# Tuning a minibinder for a Mycoplasmopsis gallinacea TNase-like protein

The target is a TNase-like domain-containing protein from Mycoplasmopsis gallinacea.

Target sequence: MQSTKLEKVKLLKVLDGDTVKIDLKDKTITVRLFAIDTPETLKLGINDEESFALYENAWGEVAKKEFMKLLKKHNNKDLFYLKISADKYHREVGILFFKENLDIKDSINYYLVANGLARVAYFSFDKWKSPFYLKNEEQRTFVKELLNGQSQAVNNKMGFWKAGLQNVFAKEWK

Starting minibinder: MWRAIRARFPSQEAYADFLEPVLKDYFDGGSAPAIPPEAGPDSPRLRRRFERFLLRELRRYLRRQ

The predicted pose of the binder on its target:
């Protein structure tokens, strides 16, 4: 069964490598990219730089920059948004596709993972009480594809996979 | 340190434009020590090595401005 809830959207602003504002039917919403995590950017007056891993801010700023360059290359074309869930702060969690299809390889989520700018995170295949539990085969397939893309990025030493992971992310996600 | 470095740039984009080639040179140019991808947490030695490289690149950048 194909999802009938792909919504044509415009991307308005990149807040950091895994968080954006989109225009959905003339309403601005904040979206957290499903099942991925980018290193932290410096948010003046908000986050404490002493909590960063050694390379974290540098890779976080690069990840955000690469995301912004991707949007410029996509030049005013609409994106296709699939909502997966919402977090406890009521931000939507979802996938932004470049094409009107459900192939995650055609998504911003996958692009960032495949280029070593994001890690696959915030998922569980088996812990049904987890807030990250994957509810259906579609979601499980999406994460399996992301994990395959991550394995390729690791093997090819893309992006931050040249560094030790603990030196890029201070926080574990599990 | 990161806040002080960031303050030298007029925008986040300019900051990222500086950082991108620094990371490339550090990791691709052989200045980074050989660390397995699953390596453990930061060490003081690793931190000093990277910070020294970063600050040297910042000084070079600022002289060209």
């Amino acid at each position: 069964m194909q999802s009938t809830k792909l919504e044509k959207v415009k991307l308005l602003k990149v807040l950091d490598g895994d968080t954006v504002k989109i225009d959905l039917k003339d309403k601005t919403i904040t979206v957290r990219l499903f099942a991925i995590d980018t290193p932290e950017t410096l948010k003046l007056g908000i986050n404490d730089e002493e909590s960063f891993a050694l390379y974290e801010n540098a890779w976080g700023e690069v990840a955000k920059k690469e995301f912004m360059k991707l949007l410029k290359k996509h030049n005013n074309k609409d994106l296709f948004y699939l909502k997966i869930s919402a977090d406890k702060y009521h931000r939507e969690v979802g996938i932004l596709f470049f094409k009107e299809n459900l192939d995650i390889k055609d998504s911003i989520n996958y692009y960032l993972v495949a280029n070593g700018l994001a890690r696959v995170a915030y998922f569980s295949f088996d812990k049904w009480k987890s807030p990250f539990y994957l509810k259906n085969e579609e979601q499980r397939t999406f994460v399996k594809e992301l994990l395959n893309g991550q394995s390729q990025a690791v093997n090819n030493k893309m992006g931050f996979w040249k560094a030790g992971l603990q030196n890029v992310f201070a926080k574990e996600w599990k | 340190m990161w806040r002080a470095i960031r303050a030298r740039f007029p925008s986040q984009e300019a900051y990222a434009d500086f950082l991108e080639p620094v990371l490339k040179d550090y990791f691709d140019g052989g200045s980074a020590p050989a660390i397995p991808p699953e390596a453990g947490p930061d060490s003081p030695r690793l931190r000093r090595r990277f910070e020294r490289f970063l600050l040297r690149e910042l000084r070079r950048y600022l002289r060209r401005q």

All structures and binding effects here are computed, not measured.

## The first helix and the start of the second

What does R3N+Q12R do? Binder R3 lies against target L42, L44 and E49, while binder Q12 hydrogen-bonds to target E61 and K64.

Prediction: A large loss, with no reliable placement of the binder. Arginine may be repelled by target K64, and asparagine has less reach than R3, but their effects cannot be separated.

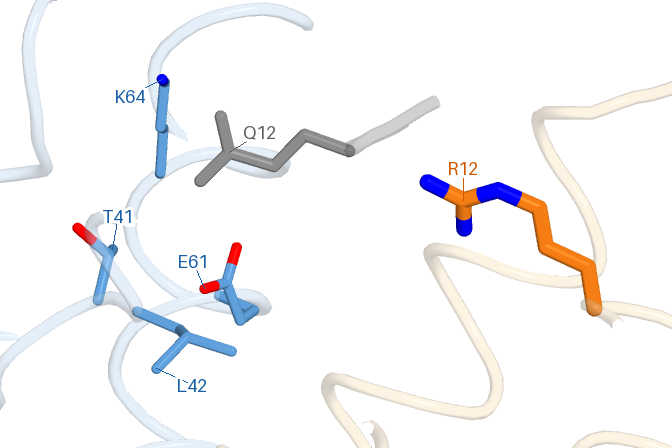
Q12R, overlaid on the earlier pose near target L42, E61 and K64, with the old side chain gray, the new one orange and target residues blue. The close-ups each come from a single predicted structure, whose polar contacts are dashed; the text follows the consensus of the predictions, so the two can differ.

How does Q12E+P37A fare? The same glutamine beside target E61 and K64 becomes an acid, and binder P37 has no lasting target contact.

Prediction: Predicted binding is essentially unchanged. Binder E12 forms a salt bridge with target K64 but sits near the negative E61, so attraction and repulsion may cancel.

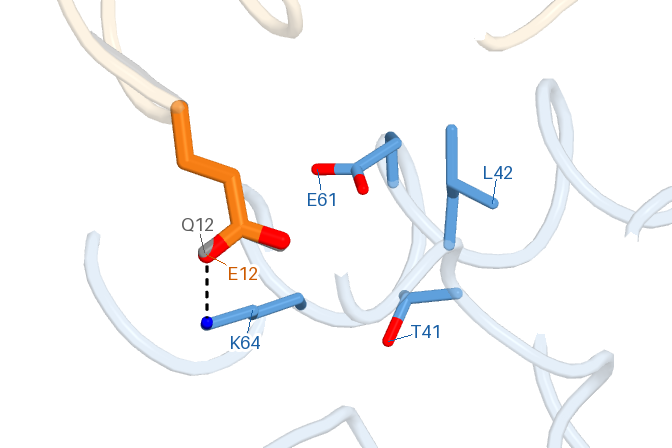
Q12E beside target L42, E61 and K64.

What about R3T+D42N+F50L? Binder R3 covers target L42, L44 and E49, binder D42 grazes target L54, and binder F50 rests on target L54 and Y55.

Prediction: The modelled interaction gets weaker. Binder T3 hydrogen-bonds to target E49 and binder N42 to the backbone of target L54, while binder L50 keeps the old partners. However, position 3 leaves the target's leucines and binder Q12 loses target K64, which may outweigh the new bonds.

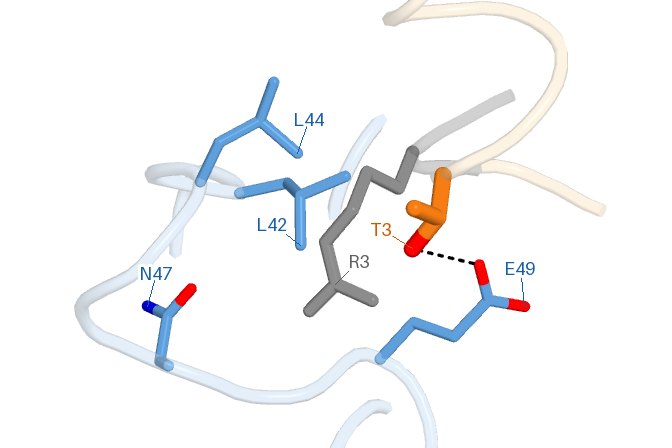
R3T with target L42, L44, N47 and E49.

## The surface around target residues 54 to 62

Does M1F+Y26R+F27Y change things? Binder M1 makes a backbone hydrogen bond to target E49. Binder Y26 leans on target Y55, and binder F27 nestles among target Y55, W59, K162 and A163.

Prediction: This is computed to be strongly unfavorable, and the binding pose is uncertain. Adding a charge and a hydroxyl at a largely nonpolar patch is a plausible cause, though M1F could contribute.

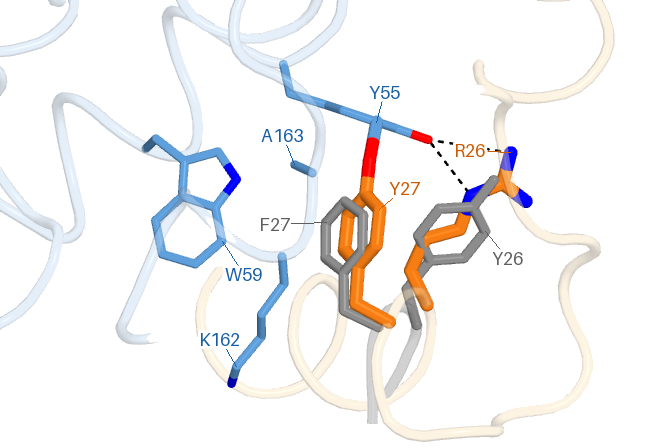
F27Y and Y26R near target Y55, W59, K162 and A163.

What follows from L19W+R47M? Binder L19 sits against target A58 and E61, and binder R47 against target L54.

Prediction: Predicted binding is reduced. Both replacements keep those partners, but binder W2 loses target N57 and binder Q12 loses its hydrogen bond to target K64. The bulky tryptophan may nudge its neighbors out of position.

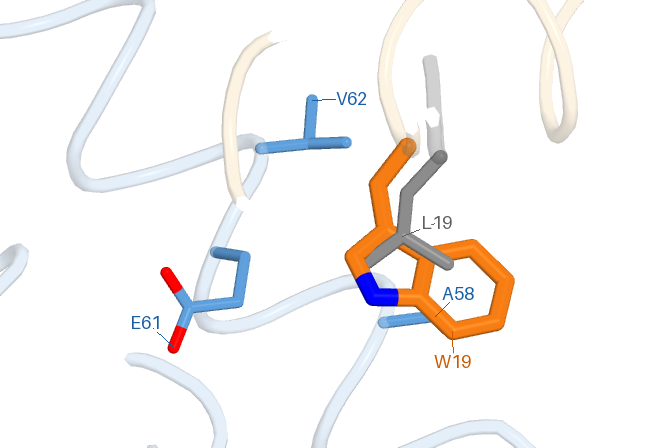
L19W beside target A58, E61 and V62.

What comes of W2Y+F9I+R45L? Binder W2 touches target E49 and N57, with a backbone hydrogen bond to E49. Binder F9 and R45 make no sustained target contact.

Prediction: A predicted gain, and this mutant becomes the running best. Binder Y2 keeps the E49 bond, lies against target N57 and A58, and hydrogen-bonds to the backbone of target L54 and A58. Tyrosine's combination of ring and hydroxyl probably suits this site, although the other mutations may share the credit.

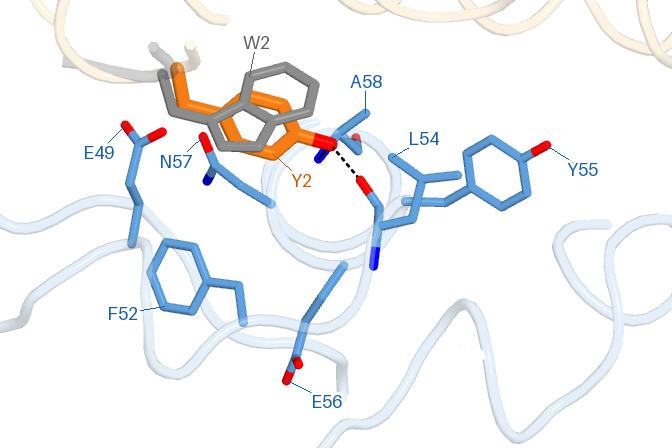
W2Y among target E49, L54, N57 and A58.

How does A16L+E20N+L23R+D28E turn out? Binder A16 brushes target E61 and K65, and binder L23 contacts target A58, W59 and V62. Binder E20 rests on target V62 and K65 and pairs with target K69, while binder D28 pairs with target K162.

Prediction: The mutant is expected to hurt badly, and no dependable pose emerges. Likely costs include placing arginine on a hydrophobic surface and removing an acid beside the target's lysines.

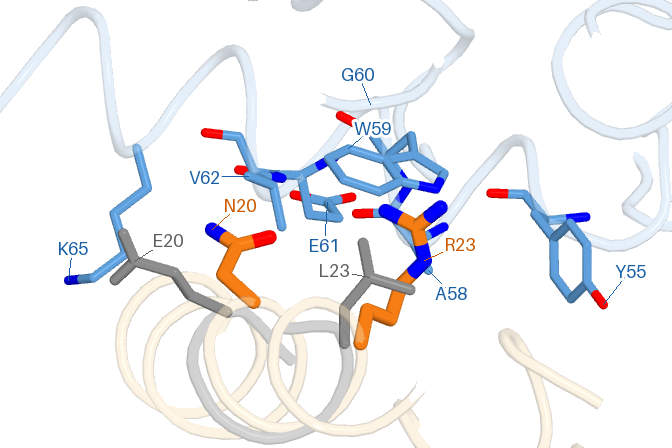
L23R and E20N, overlaid on the earlier pose near target A58, W59, V62 and K65.

## The second helix's acids and the first helix's contacts

What is the effect of E20D+R49I+L55E? Binder E20 lies by target V62, K65 and the like-charged E66, with a salt bridge to target K69. Binder R49 and L55 do not steadily touch the target.

Prediction: The modelled interaction holds about level, so the running best stays. Binder D20 keeps target V62 and bridges to K65 and K69, but remains close to E66. The shorter acid seems able to do much the same job.

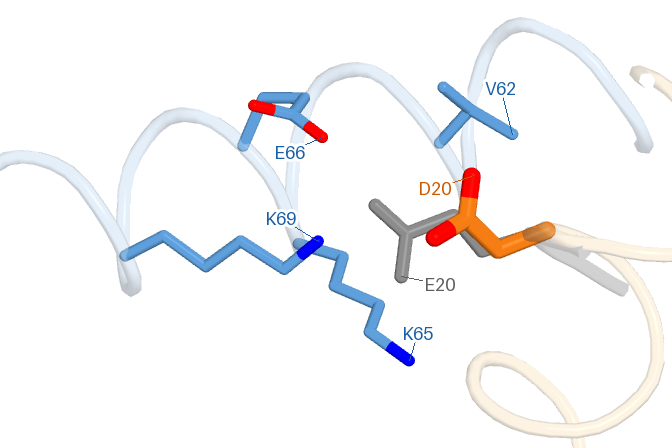
E20D with target V62, K65, E66 and K69.

And L19I+E20P+G40E? Binder L19 contacts target E61, binder E20 pairs with target K69, and binder G40 just reaches target N167.

Prediction: A large predicted loss, without a trustworthy pose. Proline removes the charge and cannot donate a backbone hydrogen bond, so it may distort the second helix. The other mutations could add to the damage.

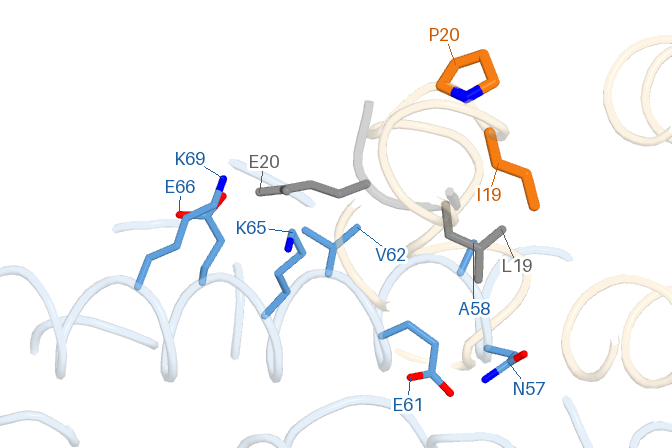
E20P and L19I, overlaid on the earlier pose near target E61, V62, K65 and K69.

Where does Y2W+Q12E+K24R+L45R lead? Binder Y2 hydrogen-bonds to the backbone of target L54 and A58, and binder Q12 to target E61 and the backbone of target L42. Binder K24 and L45 have no stable target partner.

Prediction: This combination is computed to be unfavorable. Binder E12 pairs with target K64, but binder W2 lacks the tyrosine's bonds to L54 and A58, and binder R6 and Y15 slip off target L42. Since Q12E was tolerated earlier, the tryptophan is a likelier cause.

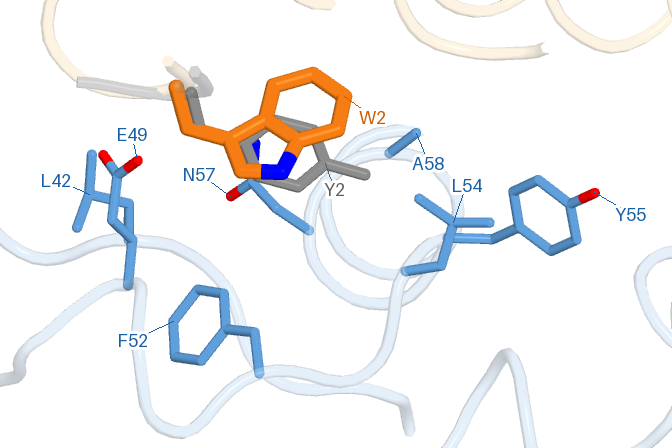
Y2W near target E49, L54, N57 and A58.

What happens with Y2G+L23S+F50Y? Binder Y2 sits by target L54, N57 and A58, binder L23 by target A58, W59 and V62, and binder F50 by target L54 and Y55.

Prediction: Predicted binding drops. Binder G2 retains only the backbone bond to target E49, and binder S23 reaches only target A58, while binder Y50 keeps the old partners. The smaller residues probably leave too much surface uncovered.

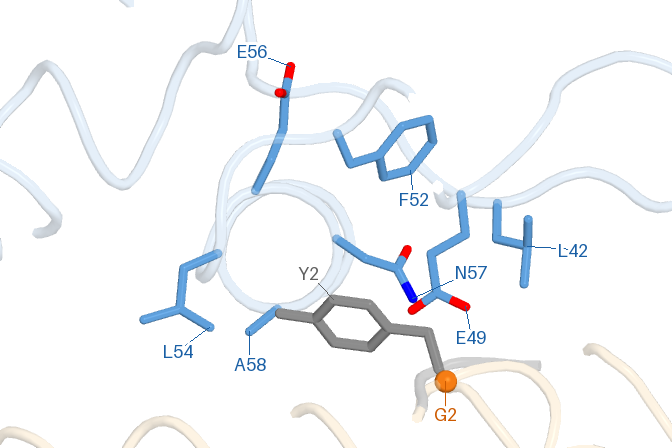
Y2G near target E49, L54, N57 and A58.

How about R3I+K24E+F27I+L46R? Binder R3 makes a backbone bond to target E49, and binder K24 has no regular contact. Binder F27 meets target Y55, W59, K162 and A163, while binder L46 skims target L54, Y55 and N167.

Prediction: The modelled interaction gets much weaker, and the binder's placement is in doubt. Isoleucine may fill the site of F27 poorly, and arginine brings charge near target L54, but no mutation can be singled out.

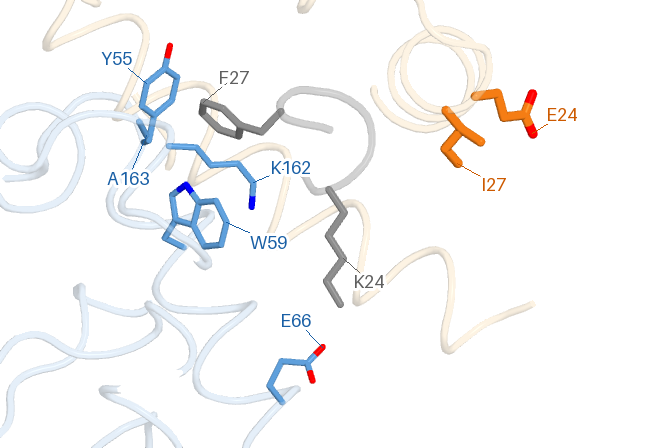
F27I and K24E, overlaid on the earlier pose near target Y55, W59, E66, K162 and A163.

What does Y2W+I5V+G30P bring? Binder Y2 bonds to the backbone of target L54 and A58, whereas binder I5 and G30 lack steady target contacts.

Prediction: It is expected to hurt. Binder W2 touches target E49, N57 and A58 but again misses the tyrosine's hydrogen bonds. This time binder L45 is retained, which strengthens the case that position 2 matters.

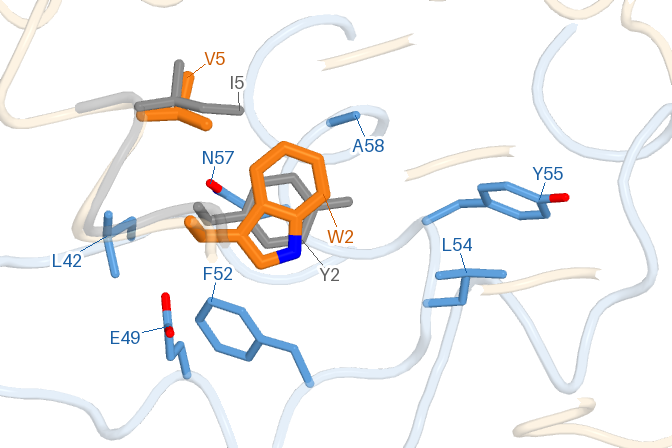
Y2W beside target E49, L54, N57 and A58.

And what of Y2W+I35P+L45R+R60A? Of these binder residues, only Y2 consistently engages the target, at E49, L54, N57 and A58.

Prediction: Predicted binding is sharply reduced. Binder P35 picks up target A163, but the tyrosine's hydrogen bonds disappear, binder R6 leaves target L42 and L44, and binder Y15 also leaves L42. The contacts do not fully explain why this loss exceeds those of the other Y2W mutants.

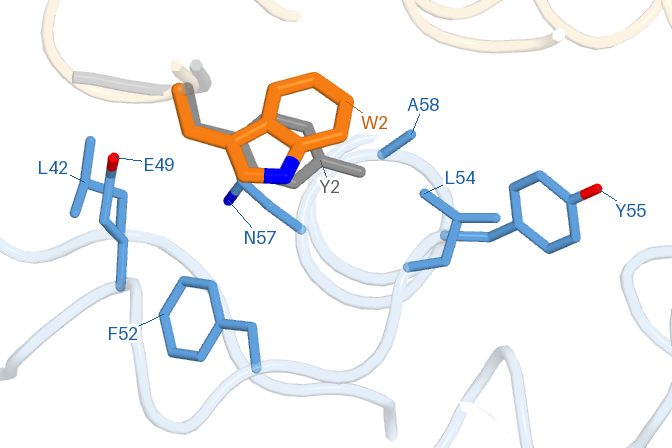
Y2W with target L42, E49, L54, N57 and A58.

How does Q12E+E20D+P21E+L55E compare? Binder Q12 hydrogen-bonds to target L42 and E61, and binder E20 lies by target V62 and K65 while pairing with K69. Binder P21 and L55 have no persistent target contact.

Prediction: Predicted binding is improved, and these mutations join the running best. Binder E12, D20 and E13 form salt bridges with target K64, K65 and K72, respectively. More negative charge may suit this lysine-rich face, and replacing P21 may steady the helix. The other three mutations all appeared in neutral mutants, so P21E or the combination may be responsible.

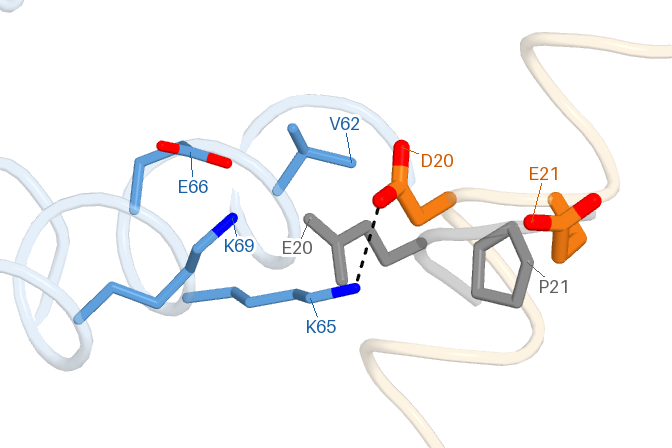
E20D and P21E near target V62, K65, E66 and K69.

## The aromatic patch and the binder's long loop

What does Y26F+G30P change? Binder Y26 rests against target Y55, and binder G30 is a loop residue without a lasting target contact.

Prediction: No appreciable predicted change, and neither mutation is kept. Binder F26 still lies against target Y55, suggesting that the ring matters more than the hydroxyl.

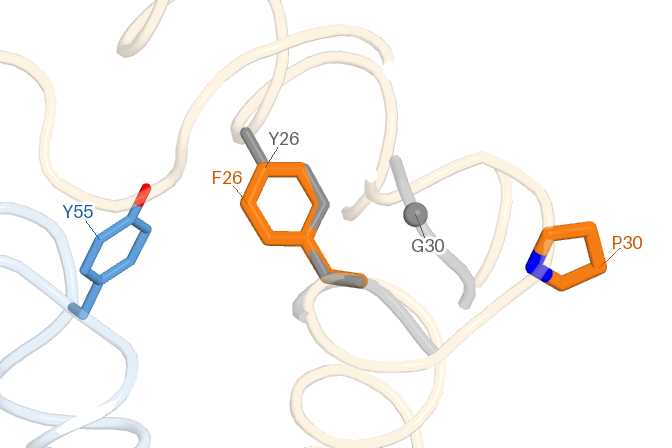
Y26F and G30P, shown with target Y55.

What results from D42G+R49I? In the running best, neither binder D42, in the loop, nor binder R49, in the third helix, steadily touches the target.

Prediction: The pair is computed to be favorable and enters the running best. Binder G42 makes a backbone hydrogen bond to target N167, and binder Y26 hydrogen-bonds to target Y55. Glycine's flexibility may let the loop settle closer. R49I was earlier part of a neutral mutant, which points toward D42G without isolating it.

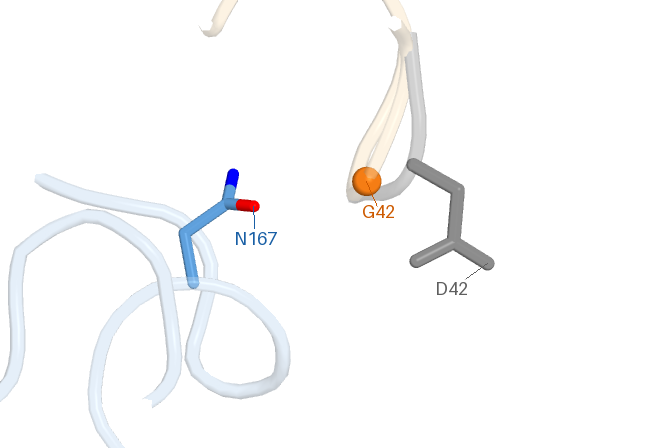
D42G beside target N167.

What is the effect of Y15F+L19I+F27Q+F50N? Binder Y15 hydrogen-bonds to target N57, and binder L19 contacts target A58 and E61. Binder F27 sits among target Y55, W59, K162 and A163, with binder F50 against target L54 and Y55.

Prediction: A large predicted loss, with no convincing pose. Swapping phenylalanines for polar amides probably strips away hydrophobic contact around target Y55, and binder F15 lacks the hydroxyl to bond with N57.

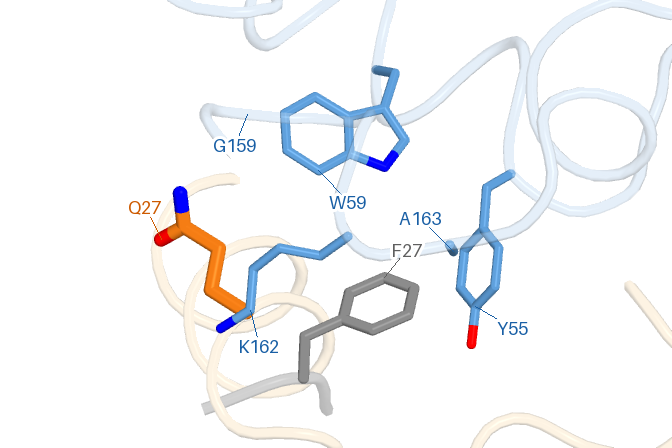
F27Q near target Y55, W59, K162 and A163.

## What the target wants

The best design overall carries W2Y+F9I+Q12E+E20D+P21E+D42G+R45L+R49I+L55E. Its predicted binding is far better than the starting design's, and its interface is modelled with confidence.

Final sequence: MYRAIRARIPSEEAYADFLDEVLKDYFDGGSAPAIPPEAGPGSPLLRRIFERFLERELRRYLRRQ

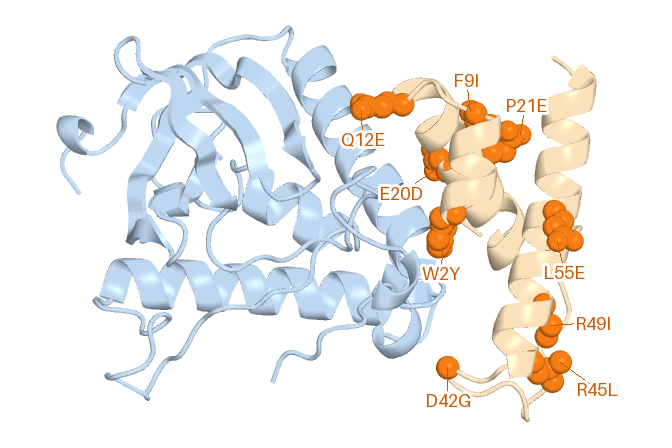
The final complex, with the target pale blue, the binder pale orange and side chains that differ from the start as orange spheres.

The predictions favor a hydrophobic center. Binder L19 and L23 cover target A58, an aromatic ring at binder position 26 meets target Y55, and binder F27 lies among target Y55, W59, K162 and A163. Binder L46, R47 and F50 surround target L54.

Around that center, they favor tyrosine at binder position 2, reaching the backbone of target L54, and at position 15, bonding to target N57. The backbone of binder residues 1 to 3 holds target E49, while binder R3 pairs with target D48 and binder R6 covers target L42 and L44. Acids suit binder positions 12, 17, 20 and 28, opposite target K64, K65 and K162, and glycine at binder position 42 brings a backbone bond to target N167.

The binder changes to avoid are tryptophan or glycine at position 2, arginine at 12, proline at 20, polar residues at 23, and replacements of R3, L19, F27 or F50. Each was tried only alongside other mutations, so these cautions are inferences from the predicted pattern.